User: The target is a nuclear transport factor 2 family protein from Streptomyces: MIIADTEEARRDAGLVLEFFGTVLSGEKDTGAVPRFLAEDFVDHDADGPRQAGGRQQAGRPVGGPAAGVRPLQVIAAAGHVVVRFLLECPGAPSVPFSDTYRLADGRITEHWHVVGSTG

The starting minibinder is: MTKEERREMFRGMIAIVEEYKRRKALIPPGDKEEIERLRQEYLRIARDFLSQFPEGGYLYRMVMFLTS

Predicted complex (target, then binder):
């Protein structure tokens, strides 16, 4: 389901979905990352590699073998796109995520995430 | 982090994943254990590289997706 009420919102939603299908699943085209993320991209999630060995990340690695993402809902307005999606890993329960992106000039400039609790 | 540092972070992440994919292509697709060993090796390389950058966390998660 896509909720986008303006031409700009529809374009923003389309860009984020293309990013998901090109980089985060499907082709997983590594070289495409700079087409989607702005040069001044800022990630507001402080869960960097310094925290990658933390208990939560160690117990449920993101993007394991044959992992895919399945968008559930996309809401776009005022230069922002929220995607609720499932991370699907073979042999494991699906994990819900909610990512928020800010877009400007046809590129993703900021990211926030809210980890959906499975437990 | 400067724009130049951010560019170096992106380019390095891309190079790491592309090398993983090149080596993975030499492993028979049915040898899932060897592919996973290779993936874990490159996740460690990416972790070590991206930890140099305050904003490397999202790109590390991207490496996890790109190598899956």
């Amino acid at each position: 389901m896509i909720i986008a009420d303006t031409e700009e919102a529809r374009r923003d939603a389309g860009l984020v979905l293309e990013f998901f299908g090109t980089v985060l699943s499907g082709e997983k085209d590594t070289g495409a990352v700079p087409r989607f993320l702005a040069e001044d991209f800022v990630d507001h999630d402080a869960d960097g590699p310094r925290q990658a060995g933390g208990r939560q990340q160690a117990g449920r690695p993101v993007g394991g073998p044959a992992a895919g993402v399945r968008p559930l809902q996309v809401i776009a307005a005022a230069g922002h796109v929220v995607v609720r999606f499932l991370l699907e890993c073979p042999g494991a329960p699906s994990v819900p995520f909610s990512d928020t992106y800010r877009l400007a000039d046809g590129r993703i400039t900021e990211h926030w995430h809210v980890v959906g609790s499975t437990g | 982090m400067t724009k130049e540092e951010r560019r170096e972070m992106f380019r390095g992440m891309i190079a790491i994943v592309e090398e993983y994919k090149r080596r993975k292509a030499l492993i028979p697709p049915g040898d899932k254990e060897e592919i996973e060993r290779l993936r874990q090796e490159y996740l460690r390389i990416a972790r070590d590289f991206l930890s140099q950058f305050p904003e490397g966390g999202y790109l590390y998660r991207m490496v996890m997706f790109l190598t899956s």

All structures and binding effects here are computed, not measured.

The first trial is Tyr58Thr, in binder helix 3. Should it be avoided?

Reply: Tyr58's contacts are unknown, since the starting design, our reference, has no reliable pose. But yes, predicted binding drops. The variant cannot be placed confidently either.

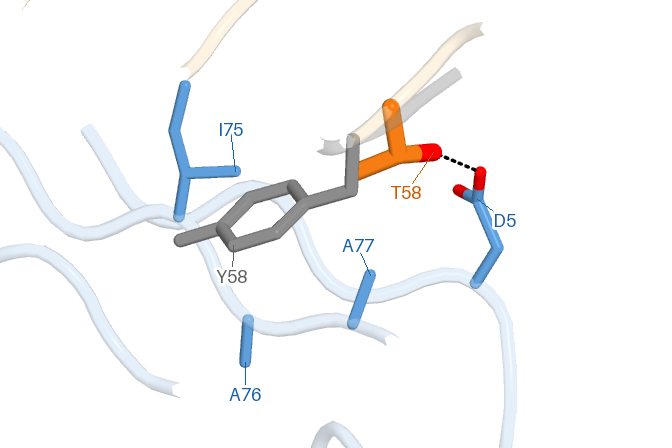
Tyr58Thr overlaid near target Ile75 and Ala76, with the old side chain gray, the new orange and target residues blue. In every panel, a dashed line is a polar contact in that particular model; some don't hold up in repeat predictions, and the text doesn't count them.

User: Is the Met64Lys and Phe65Ile variant, also altered in helix 3, going to bind worse?

Reply: Yes, it is predicted to. Its pose is uncertain, and this trial alone cannot separate the mutations.

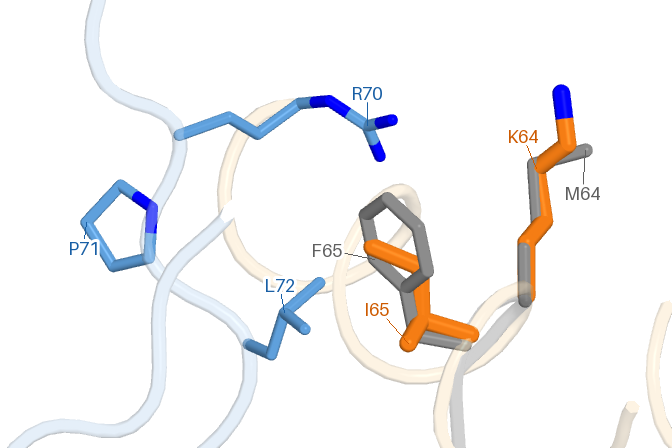
Met64Lys and Phe65Ile overlaid near target Arg70, Pro71 and Leu72.

User: What is the expected outcome of Gly57Asp, in the same helix?

Reply: Probably diminished binding. Aspartate adds bulk and charge, but no dependable contacts explain the result.

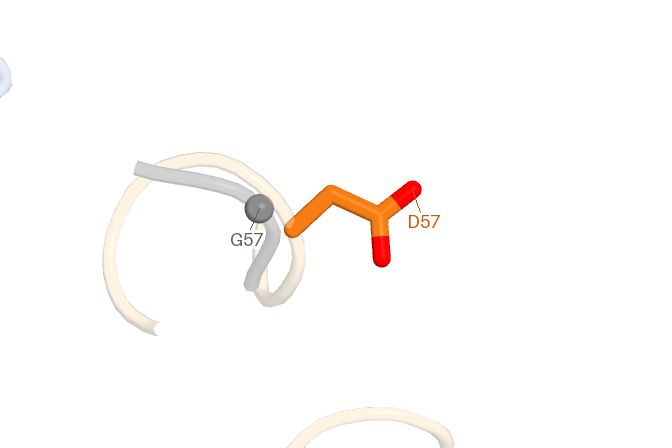
Gly57Asp overlaid, with no target residue close enough to draw.

User: Does Met64Lys with Ser68Asn, at the binder's tail, do anything to binding?

Reply: Yes, the pair weakens predicted binding, again without a trustworthy pose.

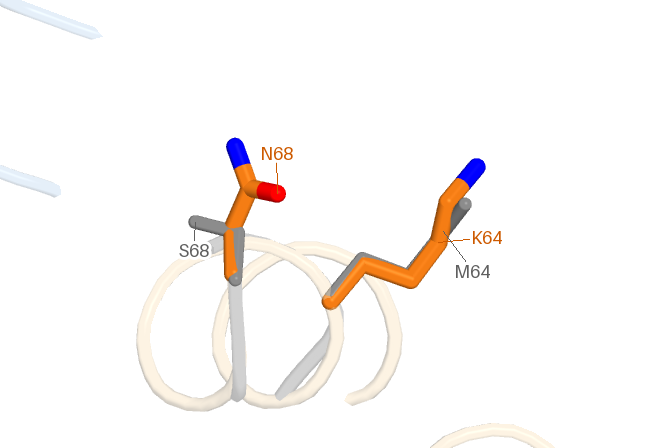
Met64Lys and Ser68Asn overlaid, with no target residue nearby.

User: Should Leu66Arg, in helix 3, be avoided?

Reply: Yes, modelled binding falls. A nonpolar side chain becomes charged, though its partners are unresolved.

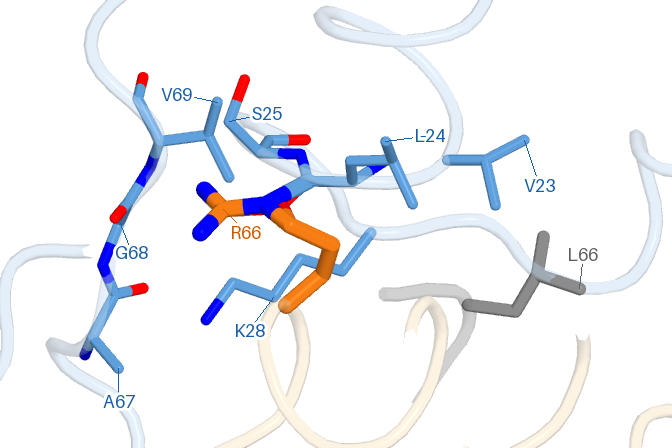
Leu66Arg overlaid near target Val23, Leu24 and Lys28.

User: Is Arg7Glu, a charge reversal in helix 1, going to bind worse?

Reply: Yes, worse in the prediction, with no settled pose to say why. The start remains the reference.

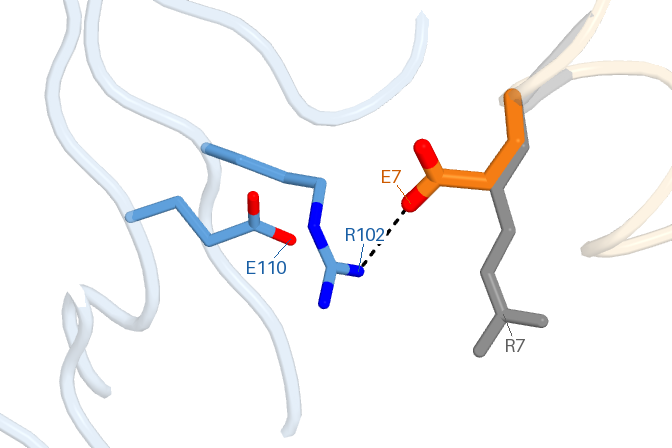
Arg7Glu overlaid near target Arg102 and Glu110.

User: What is the expected outcome of Phe65Ile alone?

Reply: Probably improved binding, and this becomes the reference. A confident pose appears, with Ile65 against target Leu24 and Leu87 and a backbone hydrogen bond to target Lys28. The smaller, branched side chain may fit those leucines better than a ring. This also implicates Met64Lys in their earlier pairing.

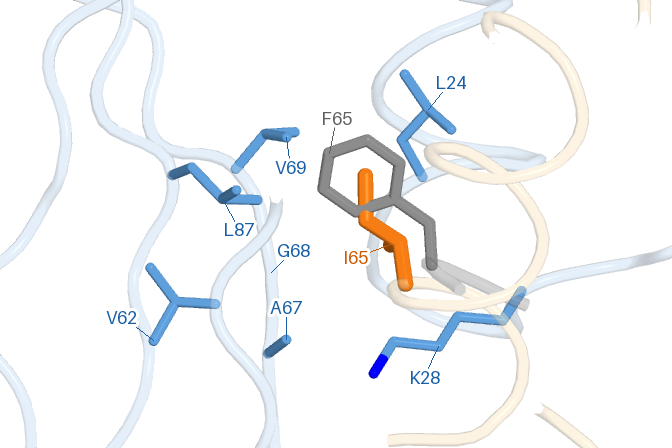
Phe65Ile among target Leu24, Lys28 and Leu87.

User: Binder Phe10, in helix 1, touches target Val33 and Leu37. Binder Tyr58 touches target Phe41, Asp43 and His111 and hydrogen-bonds to Tyr101. Do Phe10Leu and Tyr58Phe together do anything?

Reply: Yes, they greatly strengthen predicted binding, and both join the reference. Leu10 meets target Leu37 and Glu39. Phe58 keeps the old packing, adds target Phe19, Leu37 and Tyr101, and makes a backbone hydrogen bond to Asp43. Helix 1 contacts shift too, with binder Arg11 gaining a salt bridge to target Glu39. The largely aromatic pocket may prefer a ring without a hydroxyl, but neither mutation can take sole credit.

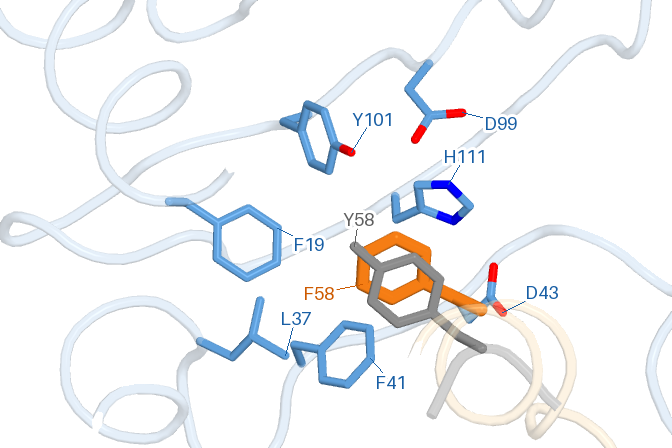
Tyr58Phe among target Phe19, Phe41, Tyr101 and His111.

User: Binder Ile14 rests on target Val33 and Pro34, and binder Leu59 on target Phe41. Should Ile14Lys with Leu59Phe be avoided?

Reply: Yes, predicted binding drops sharply and the pose becomes unreliable. Charge on a nonpolar patch, crowding by the ring, or both could be responsible.

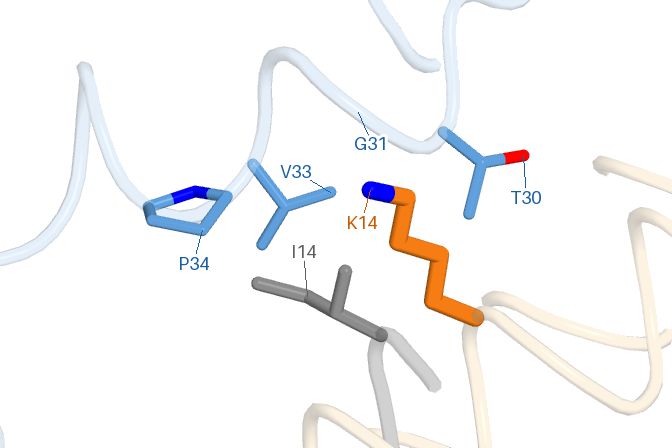
Ile14Lys near target Thr30, Val33 and Pro34.

User: Binder Lys3 forms a salt bridge with target Asp40, while Arg39, in binder helix 2, grazes target Gly64, Pro65 and Ala66. Is Lys3Ala with Arg39Asp going to bind worse?

Reply: Yes, far worse by prediction, with no dependable pose. Losing the salt bridge is a plausible cause, although the charge reversal may contribute.

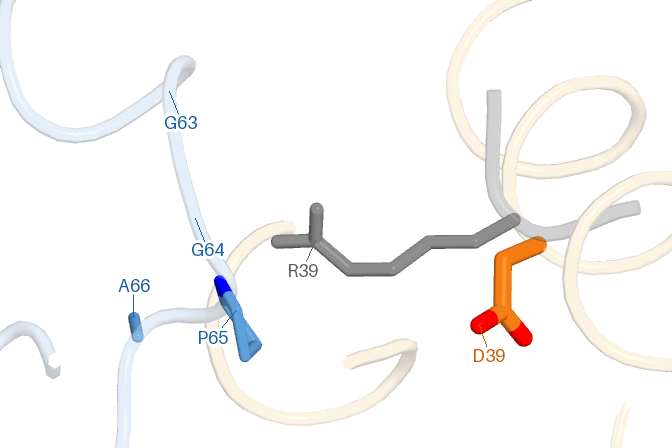
Arg39Asp near target Gly64, Pro65 and Ala66.

User: Binder Met64 contacts target Val62. What is the expected outcome of Met64Phe?

Reply: Probably diminished binding. The ring lies against target Ala66 and Leu87 instead, and binder Arg39 and Ser68 pack against target Pro65. Despite these additions, flexible methionine may suit this target loop better.

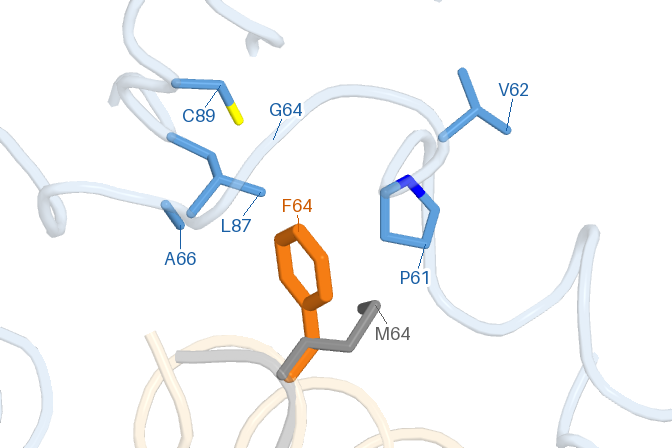
Met64Phe near target Val62, Ala66 and Leu87.

User: Binder Arg11 has that salt bridge to target Glu39. Does Arg11Gln do anything at all?

Reply: Not really, it is predicted to be neutral, so the reference stays. Gln11 makes no lasting contact. The bridge seems dispensable, perhaps because binder Arg7 also pairs with that glutamate.

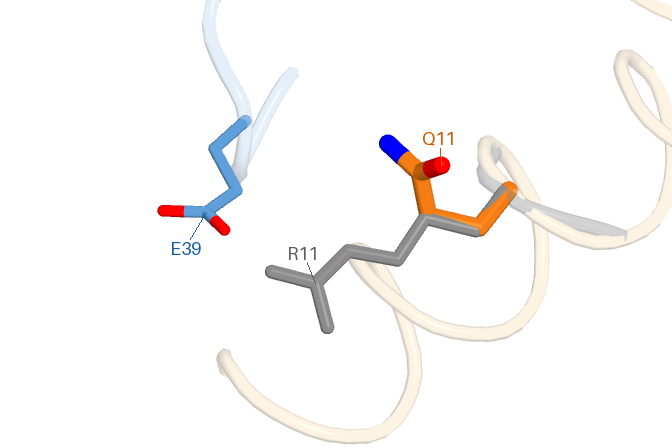
Arg11Gln beside target Glu39.

User: Met62, in binder helix 3, sits against target Phe19, Val33 and Leu37. Should Met62Gln be avoided?

Reply: Yes, computed binding falls steeply, and the binder is no longer confidently placed. Glutamine is similar in size, so its polar amide is the likely mismatch with this hydrophobic patch.

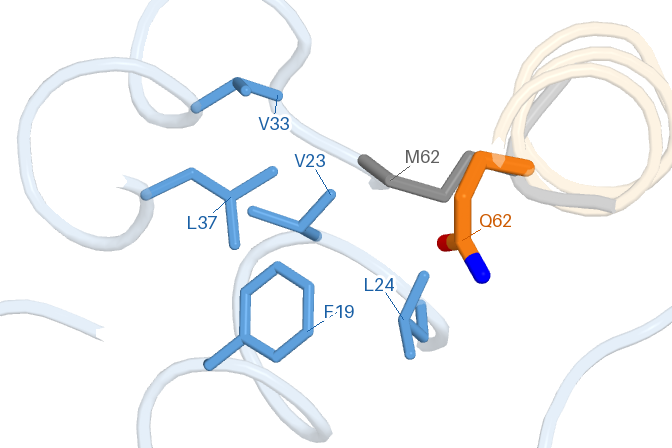
Met62Gln overlaid on the reference pose near target Phe19, Val33 and Leu37.

User: Arg47, in binder helix 2, lies along target Gly54 and Arg55. Is Arg47Tyr going to bind worse?

Reply: Yes, worse as modelled. Tyr47 touches target Pro49, while binder Ser51 loses that contact, and both it and Gln52 lose backbone hydrogen bonds to target Arg50. The ring may displace its neighbours from the target.

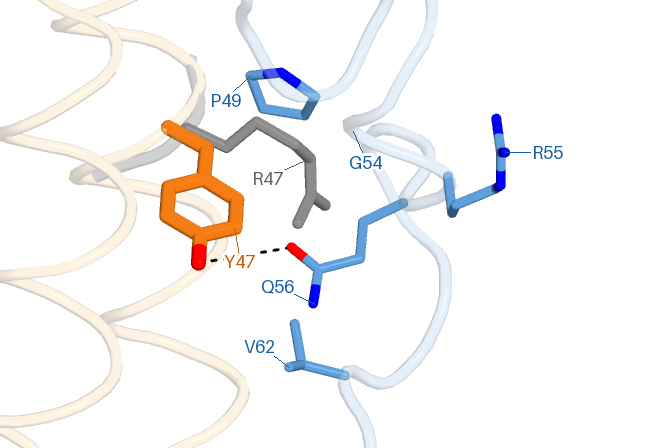
Arg47Tyr near target Pro49, Gly54 and Arg55.

User: Returning to binder Ile14, on target Val33 and Pro34, what is the expected outcome of Ile14Ser?

Reply: Probably greatly diminished binding, with an unresolved pose. Small, polar serine presumably cannot cover that patch. A need for nonpolar bulk would also fit the lysine trial.

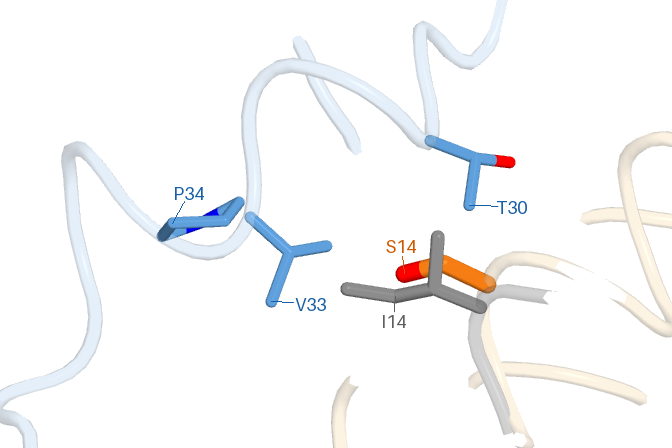
Ile14Ser near target Thr30, Val33 and Pro34.

User: Binder Lys21 hydrogen-bonds to target Thr30 and the Lys28 backbone, and binder Gly56 brushes target Asp43, Gly48 and Pro49. Does Lys21Arg with Gly56Trp do anything?

Reply: Yes, it weakens predicted binding. Arg21 keeps only the Lys28 bond, and Trp56 merely skims the target. Binder Glu18 trades packing for a hydrogen bond at target Thr30, which binder Leu66 now touches, but binder Ile14 and Ser51 lose target Pro34 and Pro49, respectively. Either larger side chain might unsettle the fit.

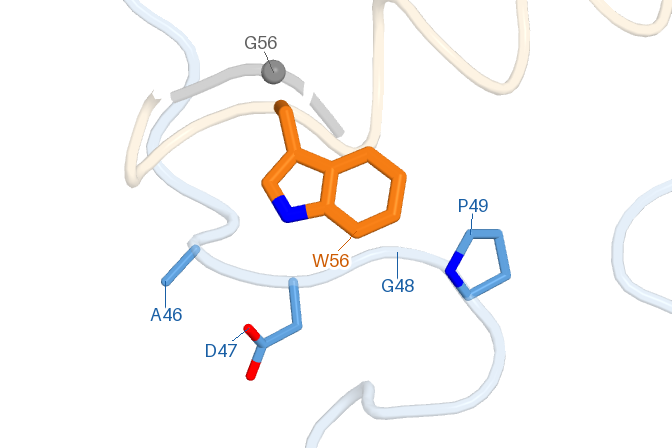
Gly56Trp near target Asp47, Gly48 and Pro49.

User: Binder Phe58 fills the aromatic pocket, and binder Met64 touches target Val62. Should Phe58Tyr with Met64Pro be avoided?

Reply: Yes, predicted binding plunges, leaving no reliable pose. Proline probably disrupts helix 3, and the restored hydroxyl may also cost something, but their effects are not separated.

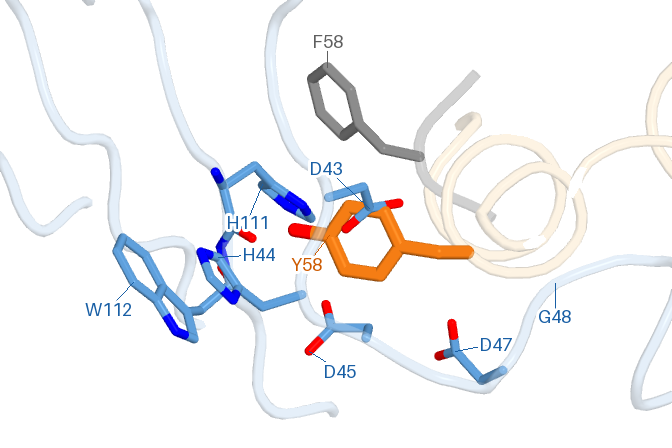
Phe58Tyr overlaid on the reference pose near target Asp43, His44 and His111.

User: Binder Arg7 forms a salt bridge with target Glu39. Binder Ser51 touches target Pro49 and makes a backbone hydrogen bond to Arg50. Is Arg7Ser with Ser51Tyr going to bind worse?

Reply: No, about equally in the prediction, and the reference stays. Ser7 hydrogen-bonds to target Glu39, while Tyr51 keeps serine's contacts and also leans on target Arg50. Binder Leu66 gains target Thr30, and binder Met64 loses target Val62. Both mutations may be tolerated, or their effects may cancel.

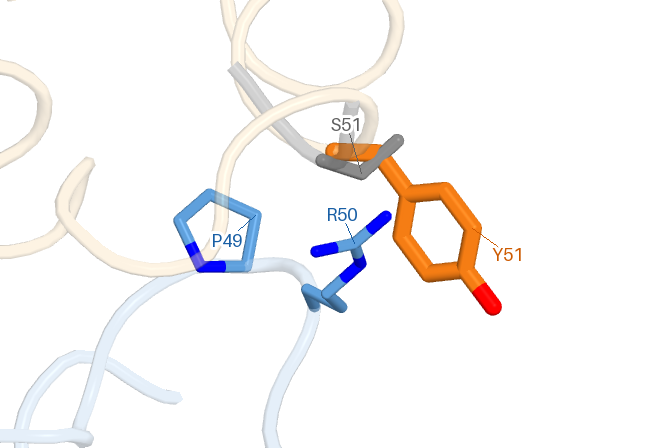
Ser51Tyr beside target Pro49 and Arg50.

User: Phe53, in a binder loop, grazes target Arg50, and binder Met64 meets target Val62. What is the expected outcome of Phe53Asn with Met64Lys?

Reply: Probably diminished binding. Asn53 has no steady partner, and Lys64 only brushes target Ala52, Gly63 and Ala66. Binder Ser51 loses target Pro49, and binder Gln52 its bond to target Arg50. Lysine is suspect given the earlier trials, though Phe53Asn may contribute.

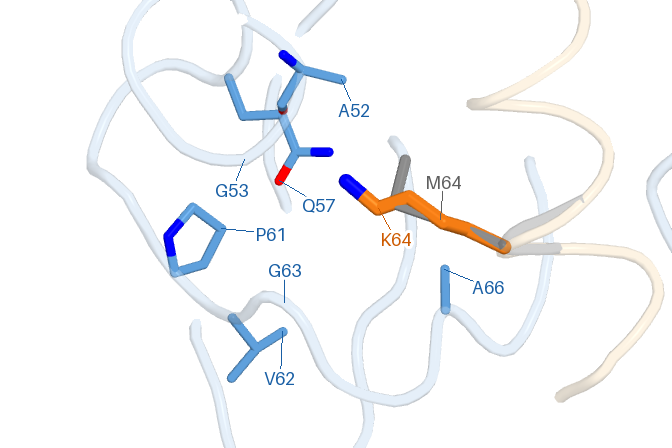
Met64Lys near target Ala52, Val62, Gly63 and Ala66.

User: Which design ranks highest, and what does this target want?

Reply: The reference carrying Phe10Leu, Tyr58Phe and Phe65Ile, predicted to bind far better than the start: MTKEERREMLRGMIAIVEEYKRRKALIPPGDKEEIERLRQEYLRIARDFLSQFPEGGFLYRMVMILTS

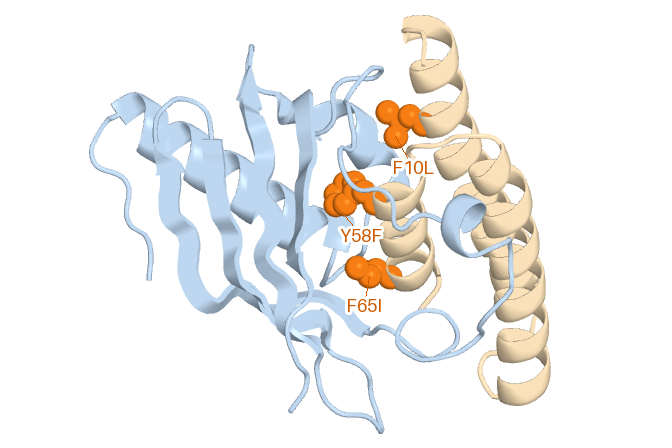
The final complex, with the target pale blue, the binder pale orange and side chains differing from the start as orange spheres.

The predictions favor a hydrophobic face on binder helix 3: Phe58 in the aromatic pocket, Met62 on the adjoining nonpolar patch, and compact Ile65 against target Leu24 and Leu87. Binder helix 1 extends that face with Leu10 and Ile14. Single mutations support the choices at 14, 62 and 65, while the gain at 10 and 58 is shared.

Around this core, the favored design pairs binder Lys3 and Arg61 with target Asp40 and Asp99, though neither is tested alone, and holds helix 2 against target Pro49 and Arg50. Binder position 11 tolerates glutamine, and 7 and 51 jointly accept serine and tyrosine. In the binder, the predictions argue against polar side chains at 14 or 62, phenylalanine at 65, tyrosine at 47, and replacing Met64 with phenylalanine, lysine or, probably, proline.